# Side-chain swaps in a nanobody against ribose 5-phosphate isomerase B

The site on this ribose 5-phosphate isomerase B, from Bacteria candidate phyla, poses a problem of mixed chemistry. Its helices and adjoining loops place hydrophobic side chains among hydroxyls, amides and charges of both signs. A binder has to cover the greasy parts without stranding polar groups away from water.

Target sequence: MIYLGADHRGYNLKEEIKKFLTENGQSFEDMGNFKYDQNDDYTDFAKLVAEKVSQNPESDKGILICGSGVGVDIAANKFRGVRSALADDIETAKQSREHDDTNVLSLPSDEVDFALAQKIVSVWLSTPFSNGEKYKRRIDKME

Starting nanobody (VHH): EVQLVESGGGVVQPGGSLRLSCVASRIIDDYFVRAWYRQTPGNQRDWLATIFFSGLTNYADSVKGRFTVSRDNAKNTVYLQMNSLRPEDTALYYCRDVLDDYWGQGTLVTVSS

Here is the predicted structure of the unmutated complex.
């Protein structure tokens, strides 16, 4: 139910996040990359993740990583039902869940090391949507 | 800086129950990830369960349905409720602060007739 994707710039952080998830019993599927390839394109991996999340946007989640996070965030948000948040801090990740019911987290490997990523991911995964009527209304308008 | 103290271990008969406690020495402000592990002599520590700050829980297959992790944030405490205990559950049980990678001293659980 959690899908991971990264380009070459996000590969190492993705592998560290996989270890964190495994050690804490959180299931995931790695959509790639599976090896460092400096010529790969972040869009290929973002699409694989976003397609999966788009099929079950209320239950499935994605984590995407590239250098800046911007490219994977943009690419993921092209898919129906996907609500990606680009977060480089805990407060943004928490608010994205509480207010926007985000189902994809985009991480900038250039700005976020593994110690911070563990905190961001744990907060994002475990923070429930607030279910406030105004937030539901705003989300409905995005569709 | 954060110290974890496990308690509640003891001797129990097969089929019995115990509740372990993990108390942190100070309130960790907003976010925590706590995990329970156990270790038998000569083996590595085995992961049992993790609880995230919001109450999300995950369990190892070996204990799913028998063990339940819960929390009392006012007491800065995480619990492991162990039901339907078996002799193979005999171990030293540890609490871990996952994000800061800090371990308690452990509490011994012995399941024997």
């Amino acid at each position: 139910m959690i899908y991971l994707g990264a380009d070459h710039r996000g590969y190492n952080l993705k592998e560290e996040i996989k270890k964190f998830l495994t050690e804490n019993g959180q299931s995931f599927e790695d959509m790639g990359n599976f090896k460092y390839d400096q010529n790969d394109d972040y869009t290929d991996f973002a699409k694989l993740v976003a397609e999966k999340v788009s099929q079950n946007p209320e239950s499935d989640k994605g984590i995407l990583i590239c250098g800046s996070g911007v490219g994977v965030d943009i690419a993921a948000n092209k898919f129906r039902g996907v609500r990606s948040a680009l977060a480089d801090d805990i407060e943004t990740a928490k608010q994205s869940r509480e207010h926007d019911d985000t189902n994809v987290l985009s991480l900038p490997s250039d700005e976020v090391d593994f110690a911070l990523a563990q905190k961001i991911v744990s907060v994002w995964l475990s923070t429930p949507f607030s279910n406030g009527e105004k937030y539901k209304r705003r989300i409905d308008k995005m569709e | 800086e954060v110290q974890l103290v496990e308690s509640g271990g003891g001797v129990v008969q097969p089929g019995g129950s115990l509740r372990l406690s993990c108390v942190a020495s100070r309130i960790i402000d907003d976010y925590f990830v706590r995990a329970w592990y156990r270790q038998t002599p000569g083996n590595q520590r085995d992961w049992l369960a993790t609880i995230f700050f919001s109450g999300l829980t995950n369990y190892a297959d070996s204990v799913k349905g028998r063990f339940t992790v819960s929390r009392d944030n006012a007491k800065n405490t995480v619990y492991l409720q162990m039901n339907s205990l078996r002799p193979e559950d005999t171990a030293l049980y540890y609490c871990r602060d996952v994000l800061d990678d800090y371990w308690g001293q452990g509490t011994l659980v012995t399941v024997s007739s």

All structures and changes in binding described here came from computation, not experiment. Residues are numbered sequentially along each chain, not by an antibody scheme. Each step made one swap in the best design so far and was compared with that design.

## 1. p.Ser54Thr

With p.Ser54Thr in CDR2, predicted affinity decreased sharply. Like serine, threonine lay against the target's Ser126 and hydrogen-bonded to its backbone. Elsewhere, the binder's Asn58 lost its hydrogen bond to the target's Gln26, while the binder's Arg96 gained a salt bridge to the target's Glu23. These shifts do not readily explain so large a drop. Ser54 stayed.

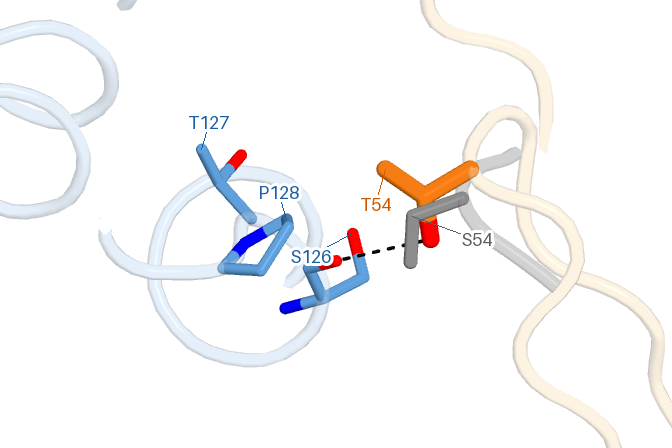
The p.Ser54Thr swap near target Ser126 and Thr127, with the old side chain in gray, the new one in orange and target residues in blue. These views use one predicted model apiece and draw its polar contacts as dashes; the text follows the consensus of the predictions, so the two can differ.

## 2. p.Phe53Tyr

The CDR2 swap p.Phe53Tyr improved predicted binding and gave a new best design so far. Phenylalanine had rested on the target's Val123. Tyrosine kept that contact and added a hydrogen bond to the target's Thr127. The gain probably came from reaching a polar partner without giving up the ring's hydrophobic contact.

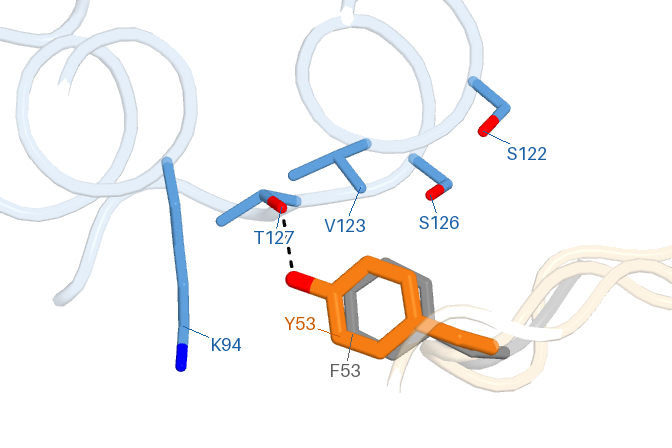
The p.Phe53Tyr swap with target Val123, Ser126 and Thr127.

## 3. p.Leu56Ile

The variant with p.Leu56Ile, also in CDR2, came out behind in the prediction, so leucine was kept. Both isomers touched the target's Ser126, but the binder's Asn58 lost contact with the target's Gly25, and the Arg96 salt bridge appeared. Isoleucine branches closer to the backbone, which may have disturbed the seating of this stretch.

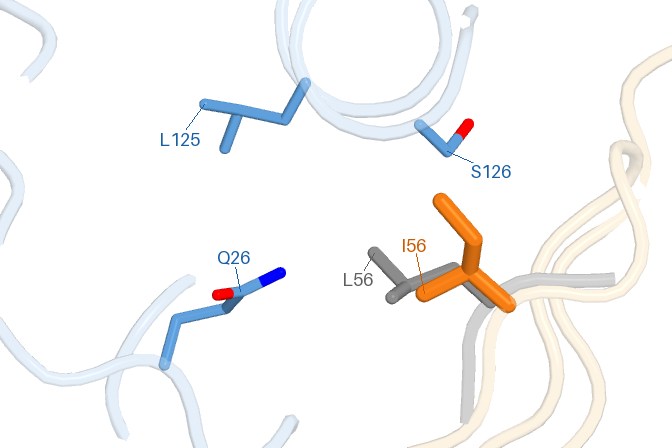
The p.Leu56Ile swap beside target Gln26, Leu125 and Ser126.

## 4. p.Val33Thr

In CDR1, p.Val33Thr greatly reduced predicted binding and was dropped. Valine had only grazed the target's Asn24 and Ser122, whereas threonine hydrogen-bonded to Ser122. The binder again gained the Arg96 salt bridge and lost Asn58's contact with target Gly25. The new hydrogen bond may not have repaid the cost of taking a hydroxyl out of water.

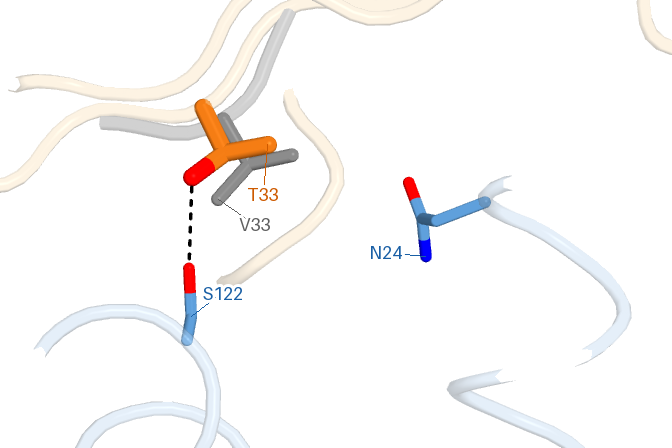
The p.Val33Thr swap with target Asn24 and Ser122.

## 5. p.Tyr53Glu

The design carrying p.Tyr53Glu was expected to be a much weaker binder. Tyrosine's contact with the target's Val123 and hydrogen bond to Thr127 gave way to a faint touch on Ser126. A flexible, charged carboxylate was presumably a poor substitute for a ring over a hydrophobic side chain. Tyr53 was retained.

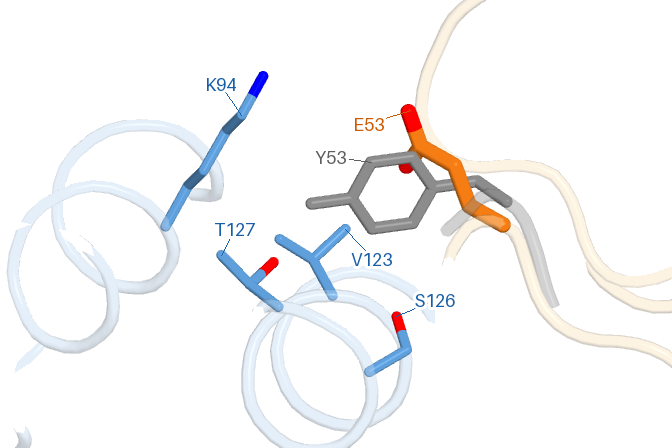
The p.Tyr53Glu swap near target Val123, Ser126 and Thr127.

## 6. p.Asn58His

Predicted binding was essentially unchanged by p.Asn58His in CDR2, and the swap was not adopted. Asparagine had touched the target's Gly25 and hydrogen-bonded to Gln26 and the Asn24 backbone. Histidine lay along all three and kept the bond to Gln26, but not the one to the backbone. The binder's Arg96 salt bridge also formed. Gains and losses seem to have cancelled.

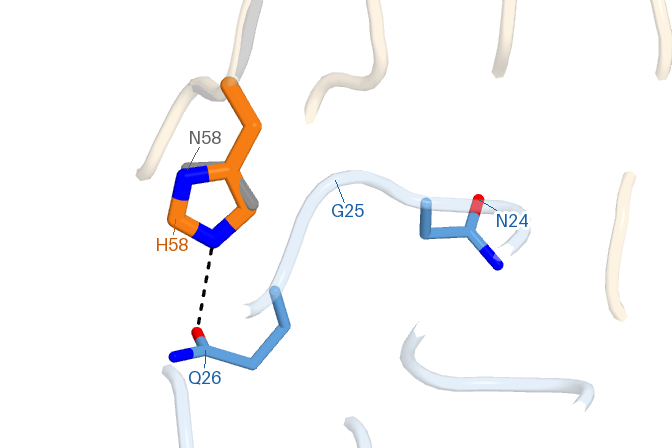
The p.Asn58His swap against target Asn24, Gly25 and Gln26.

## 7. p.Tyr53Ser

Predicted affinity decreased with p.Tyr53Ser, so tyrosine stayed. Serine merely brushed the target's Ser126, leaving Val123 and Thr127 without their partner. The binder's Tyr31 also shifted, losing a hydrogen bond to the target's Glu91 and contact with Lys94 while meeting Lys119. A hydroxyl apparently needed the ring's reach to be useful here.

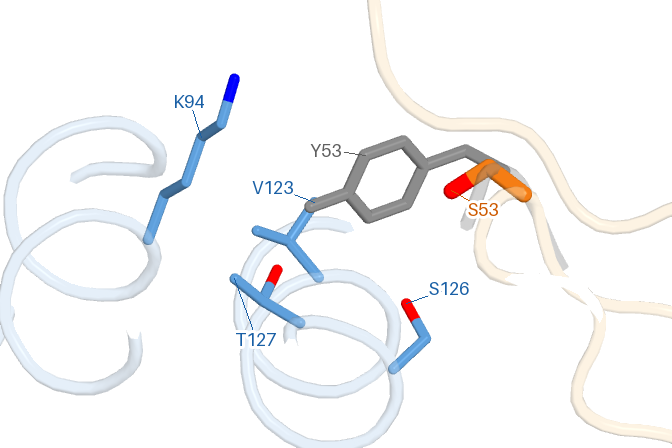
The p.Tyr53Ser swap with target Lys94, Val123, Ser126 and Thr127.

## 8. p.Leu56Thr

The swap p.Leu56Thr reduced predicted binding and was set aside. Threonine made only marginal contact with the target's Ser126, where leucine had sat snugly. As with isoleucine, the binder's Asn58 left target Gly25 and the Arg96 salt bridge formed. Both replacements branch at the β-carbon, suggesting that this shape suited the position less well than leucine's.

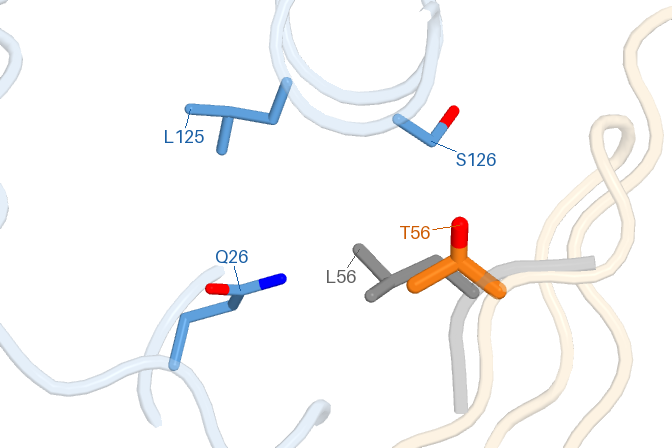
The p.Leu56Thr swap beside target Gln26, Leu125 and Ser126.

## 9. p.Asp101Asn

In CDR3, p.Asp101Asn left predicted affinity about level. Neither side chain had a lasting contact with the target, which probably explains why removing the charge mattered so little. Aspartate remained.

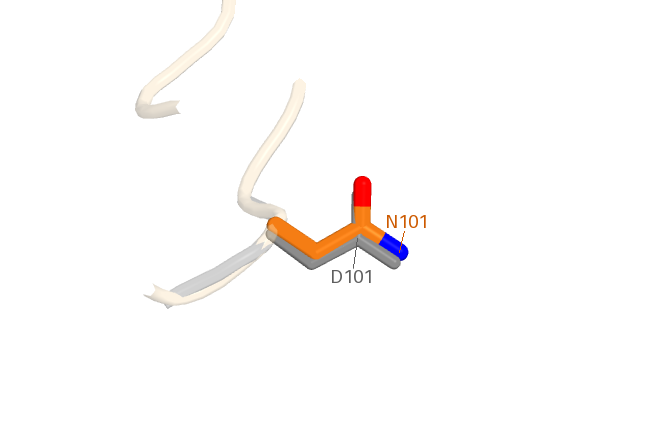
The p.Asp101Asn swap, with no target residue near enough to draw.

## 10. p.Leu99Arg

The CDR3 variant p.Leu99Arg came out far behind in the prediction and was discarded. Leucine had nestled against the target's Phe20 and Gln118. The arginine variant could not be placed reliably on the target, so its contacts are unknown. A long, positive side chain plausibly clashed with a spot between Phe20 and the like-charged Lys119.

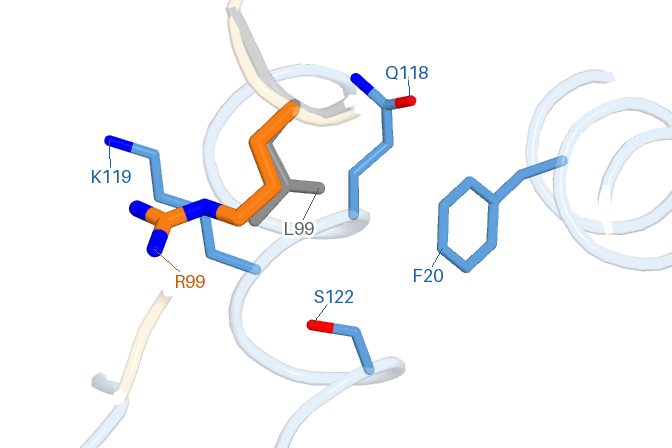
The p.Leu99Arg variant laid onto the earlier design's pose, with target Phe20, Gln118 and Lys119.

## 11. p.Val98Thr

With p.Val98Thr in CDR3, predicted affinity increased, and this became the best design so far. Valine had leaned on the target's Phe20. Threonine, similar in shape, instead met the target's Asn24 and hydrogen-bonded to it. The binder's framework residue Tyr37 gained a hydrogen bond to the backbone of target Glu23, and Arg96 formed its salt bridge.

That bridge had also appeared in variants predicted to be weaker, so the new hydrogen bonds are the likelier explanation. The same substitution had fared very differently at binder position 33, a sign that a hydroxyl's value depends on its surroundings.

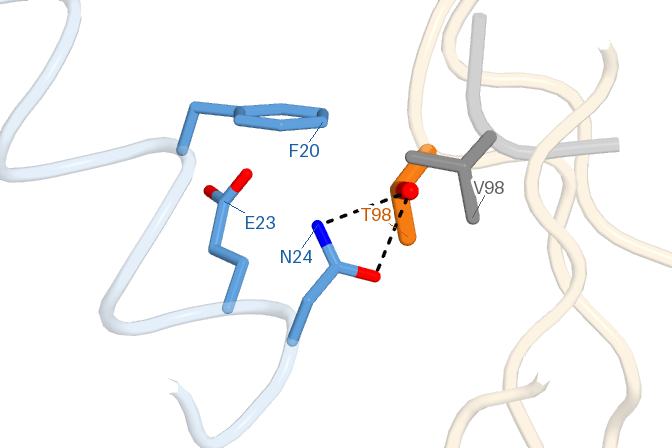
The p.Val98Thr swap with target Phe20, Glu23 and Asn24.

## 12. p.Tyr53Ile

Predicted binding was strongly reduced by p.Tyr53Ile, which was not kept. Isoleucine held neither the target's Val123 nor Thr127 and found no stable alternative. The binder's Tyr31 also lost its hydrogen bond to target Glu91. Taken with glutamate and serine, this suggested that the position needed an aromatic ring's size and shape, and that hydrophobicity alone was not enough.

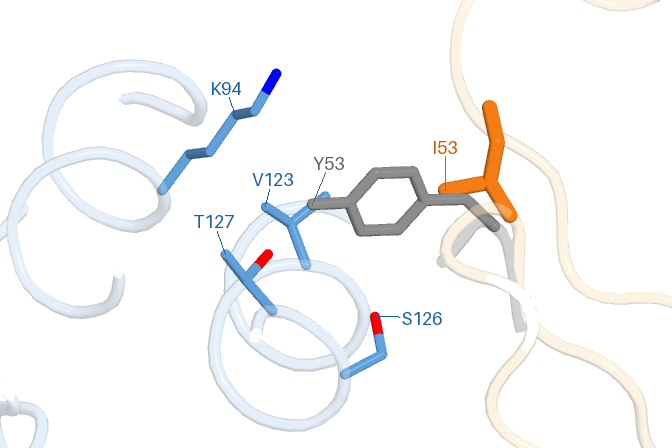
The p.Tyr53Ile swap near target Val123, Ser126 and Thr127.

## 13. p.Tyr31Leu

The CDR1 swap p.Tyr31Leu gave a design expected to be a weaker binder, so Tyr31 stayed. Tyrosine had covered the target's Ile90, Lys94 and Val123 and hydrogen-bonded to Glu91, but leucine made no persistent contact.

The binder's Phe32 moved onto target Ile90 and Lys119, and its backbone hydrogen-bonded to Ser122. Meanwhile, the binder's Phe52 lost contact with target Ser126, and its Tyr53 and Ser54 lost their hydrogen bonds. Tyr31 therefore seemed to help hold CDR2 in position too.

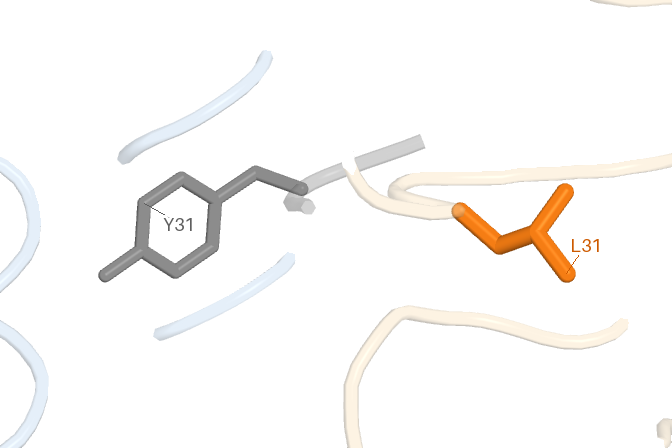
The p.Tyr31Leu swap, with the old binder laid onto the new pose and no target residue close enough to draw.

## 14. p.Phe32Tyr

Next door in CDR1, p.Phe32Tyr made no appreciable difference to predicted binding. Neither ring engaged the target consistently, so the added hydroxyl apparently had nothing there to bond with. Phenylalanine was kept.

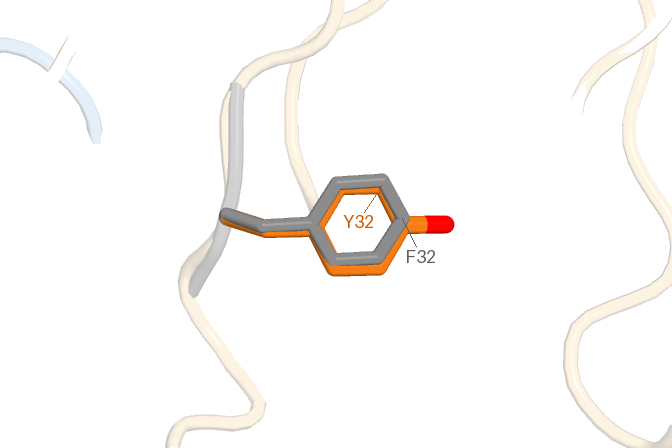
The p.Phe32Tyr swap, with no target residue within drawing range.

## 15. p.Phe52Trp

The CDR2 variant p.Phe52Trp came out roughly even in the prediction and was not carried forward. Tryptophan preserved phenylalanine's contacts with the target's Ser122 and Ser126 and also reached Phe20 and Asn24. There seemed to be room for the larger ring, but wider contact brought no clear benefit.

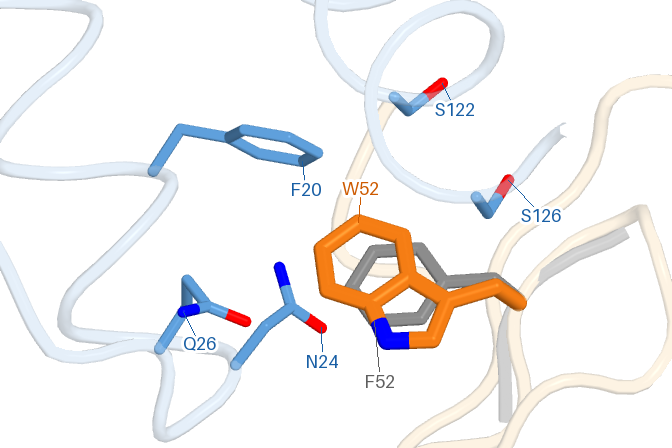
The p.Phe52Trp swap among target Phe20, Asn24, Ser122 and Ser126.

## 16. p.Tyr31Ala

Predicted affinity decreased with p.Tyr31Ala, and tyrosine was retained. Alanine touched the target's Lys119 in place of Ile90, Glu91, Lys94 and Val123. The binder's Asp30 gained a salt bridge to target Lys94, but its Tyr53 let go of target Val123 and Thr127. As with leucine, removing the ring appeared to unsettle CDR2.

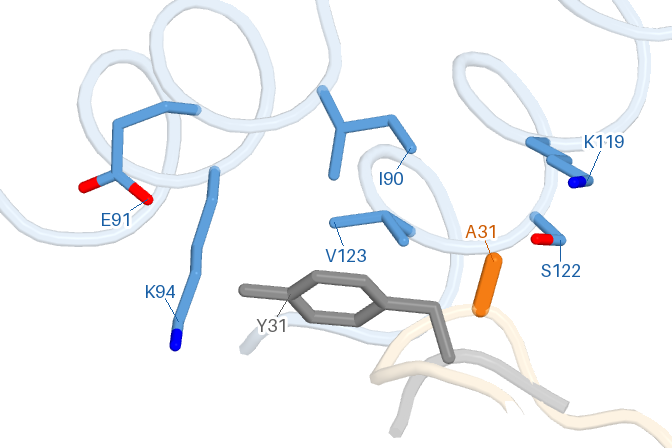
The p.Tyr31Ala swap with target Ile90, Glu91, Lys94, Lys119 and Val123.

## 17. p.Tyr31Lys

The swap p.Tyr31Lys reduced predicted binding by a wide margin and was rejected. Lysine still lay against the target's Ile90 and Val123, but lost the contact with Lys94 and the hydrogen bond to Glu91. Placing a positive charge near the target's Lys94 may explain why it fared worse than leucine or alanine.

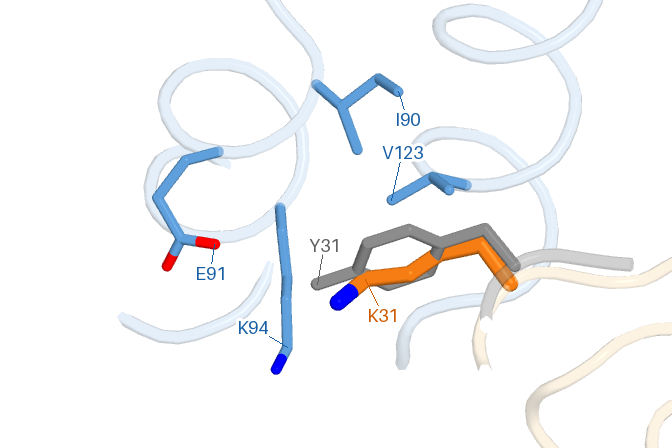
The p.Tyr31Lys swap with target Ile90, Glu91, Lys94 and Val123.

## The resulting design

The best design overall came from step 11 and carried p.Phe53Tyr and p.Val98Thr. It was expected to be a much stronger binder than the starting nanobody, and its interface was modelled with confidence.

Final sequence: EVQLVESGGGVVQPGGSLRLSCVASRIIDDYFVRAWYRQTPGNQRDWLATIFYSGLTNYADSVKGRFTVSRDNAKNTVYLQMNSLRPEDTALYYCRDTLDDYWGQGTLVTVSS

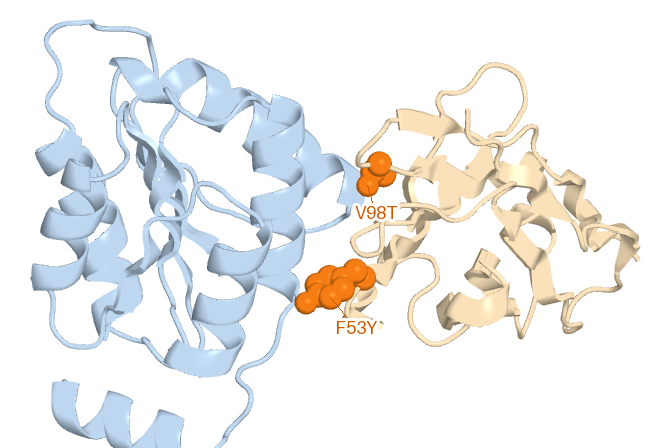
The whole final complex, with the target in pale blue, the binder in pale orange and the side chains changed from the start as orange spheres.

## What this target wants from a binder

The predictions favored tyrosines at binder positions 31 and 53, each pairing a ring with a hydrogen bond. Tyr31 covered the target's Ile90, Lys94 and Val123 and bonded to Glu91, while Tyr53 spanned target Val123 and Thr127. Near the target's Ser126, they favored a small serine at binder position 54, leucine at 56 and either phenylalanine or tryptophan at 52.

Around the target's Asn24, the predictions favored threonine at binder position 98 and accepted asparagine or histidine at 58, but preferred nonpolar valine at 33. Leucine at 99 suited the patch by target Phe20. The binder's Tyr37, Trp47 and Thr50 also contacted the target's Glu23–Gly25 stretch, and its Asp29 and Arg96 paired with target Lys119 and Glu23, though none of these was varied.

The predictions argued against non-aromatic residues at binder positions 31 and 53, charged replacements at 31, 53 and 99, and β-branching at 54 and 56. Conservative swaps at 32 and 101, away from the target, offered little. An extra contact was no guarantee either: the swaps that improved predicted binding added a hydrogen bond with little change in side-chain shape.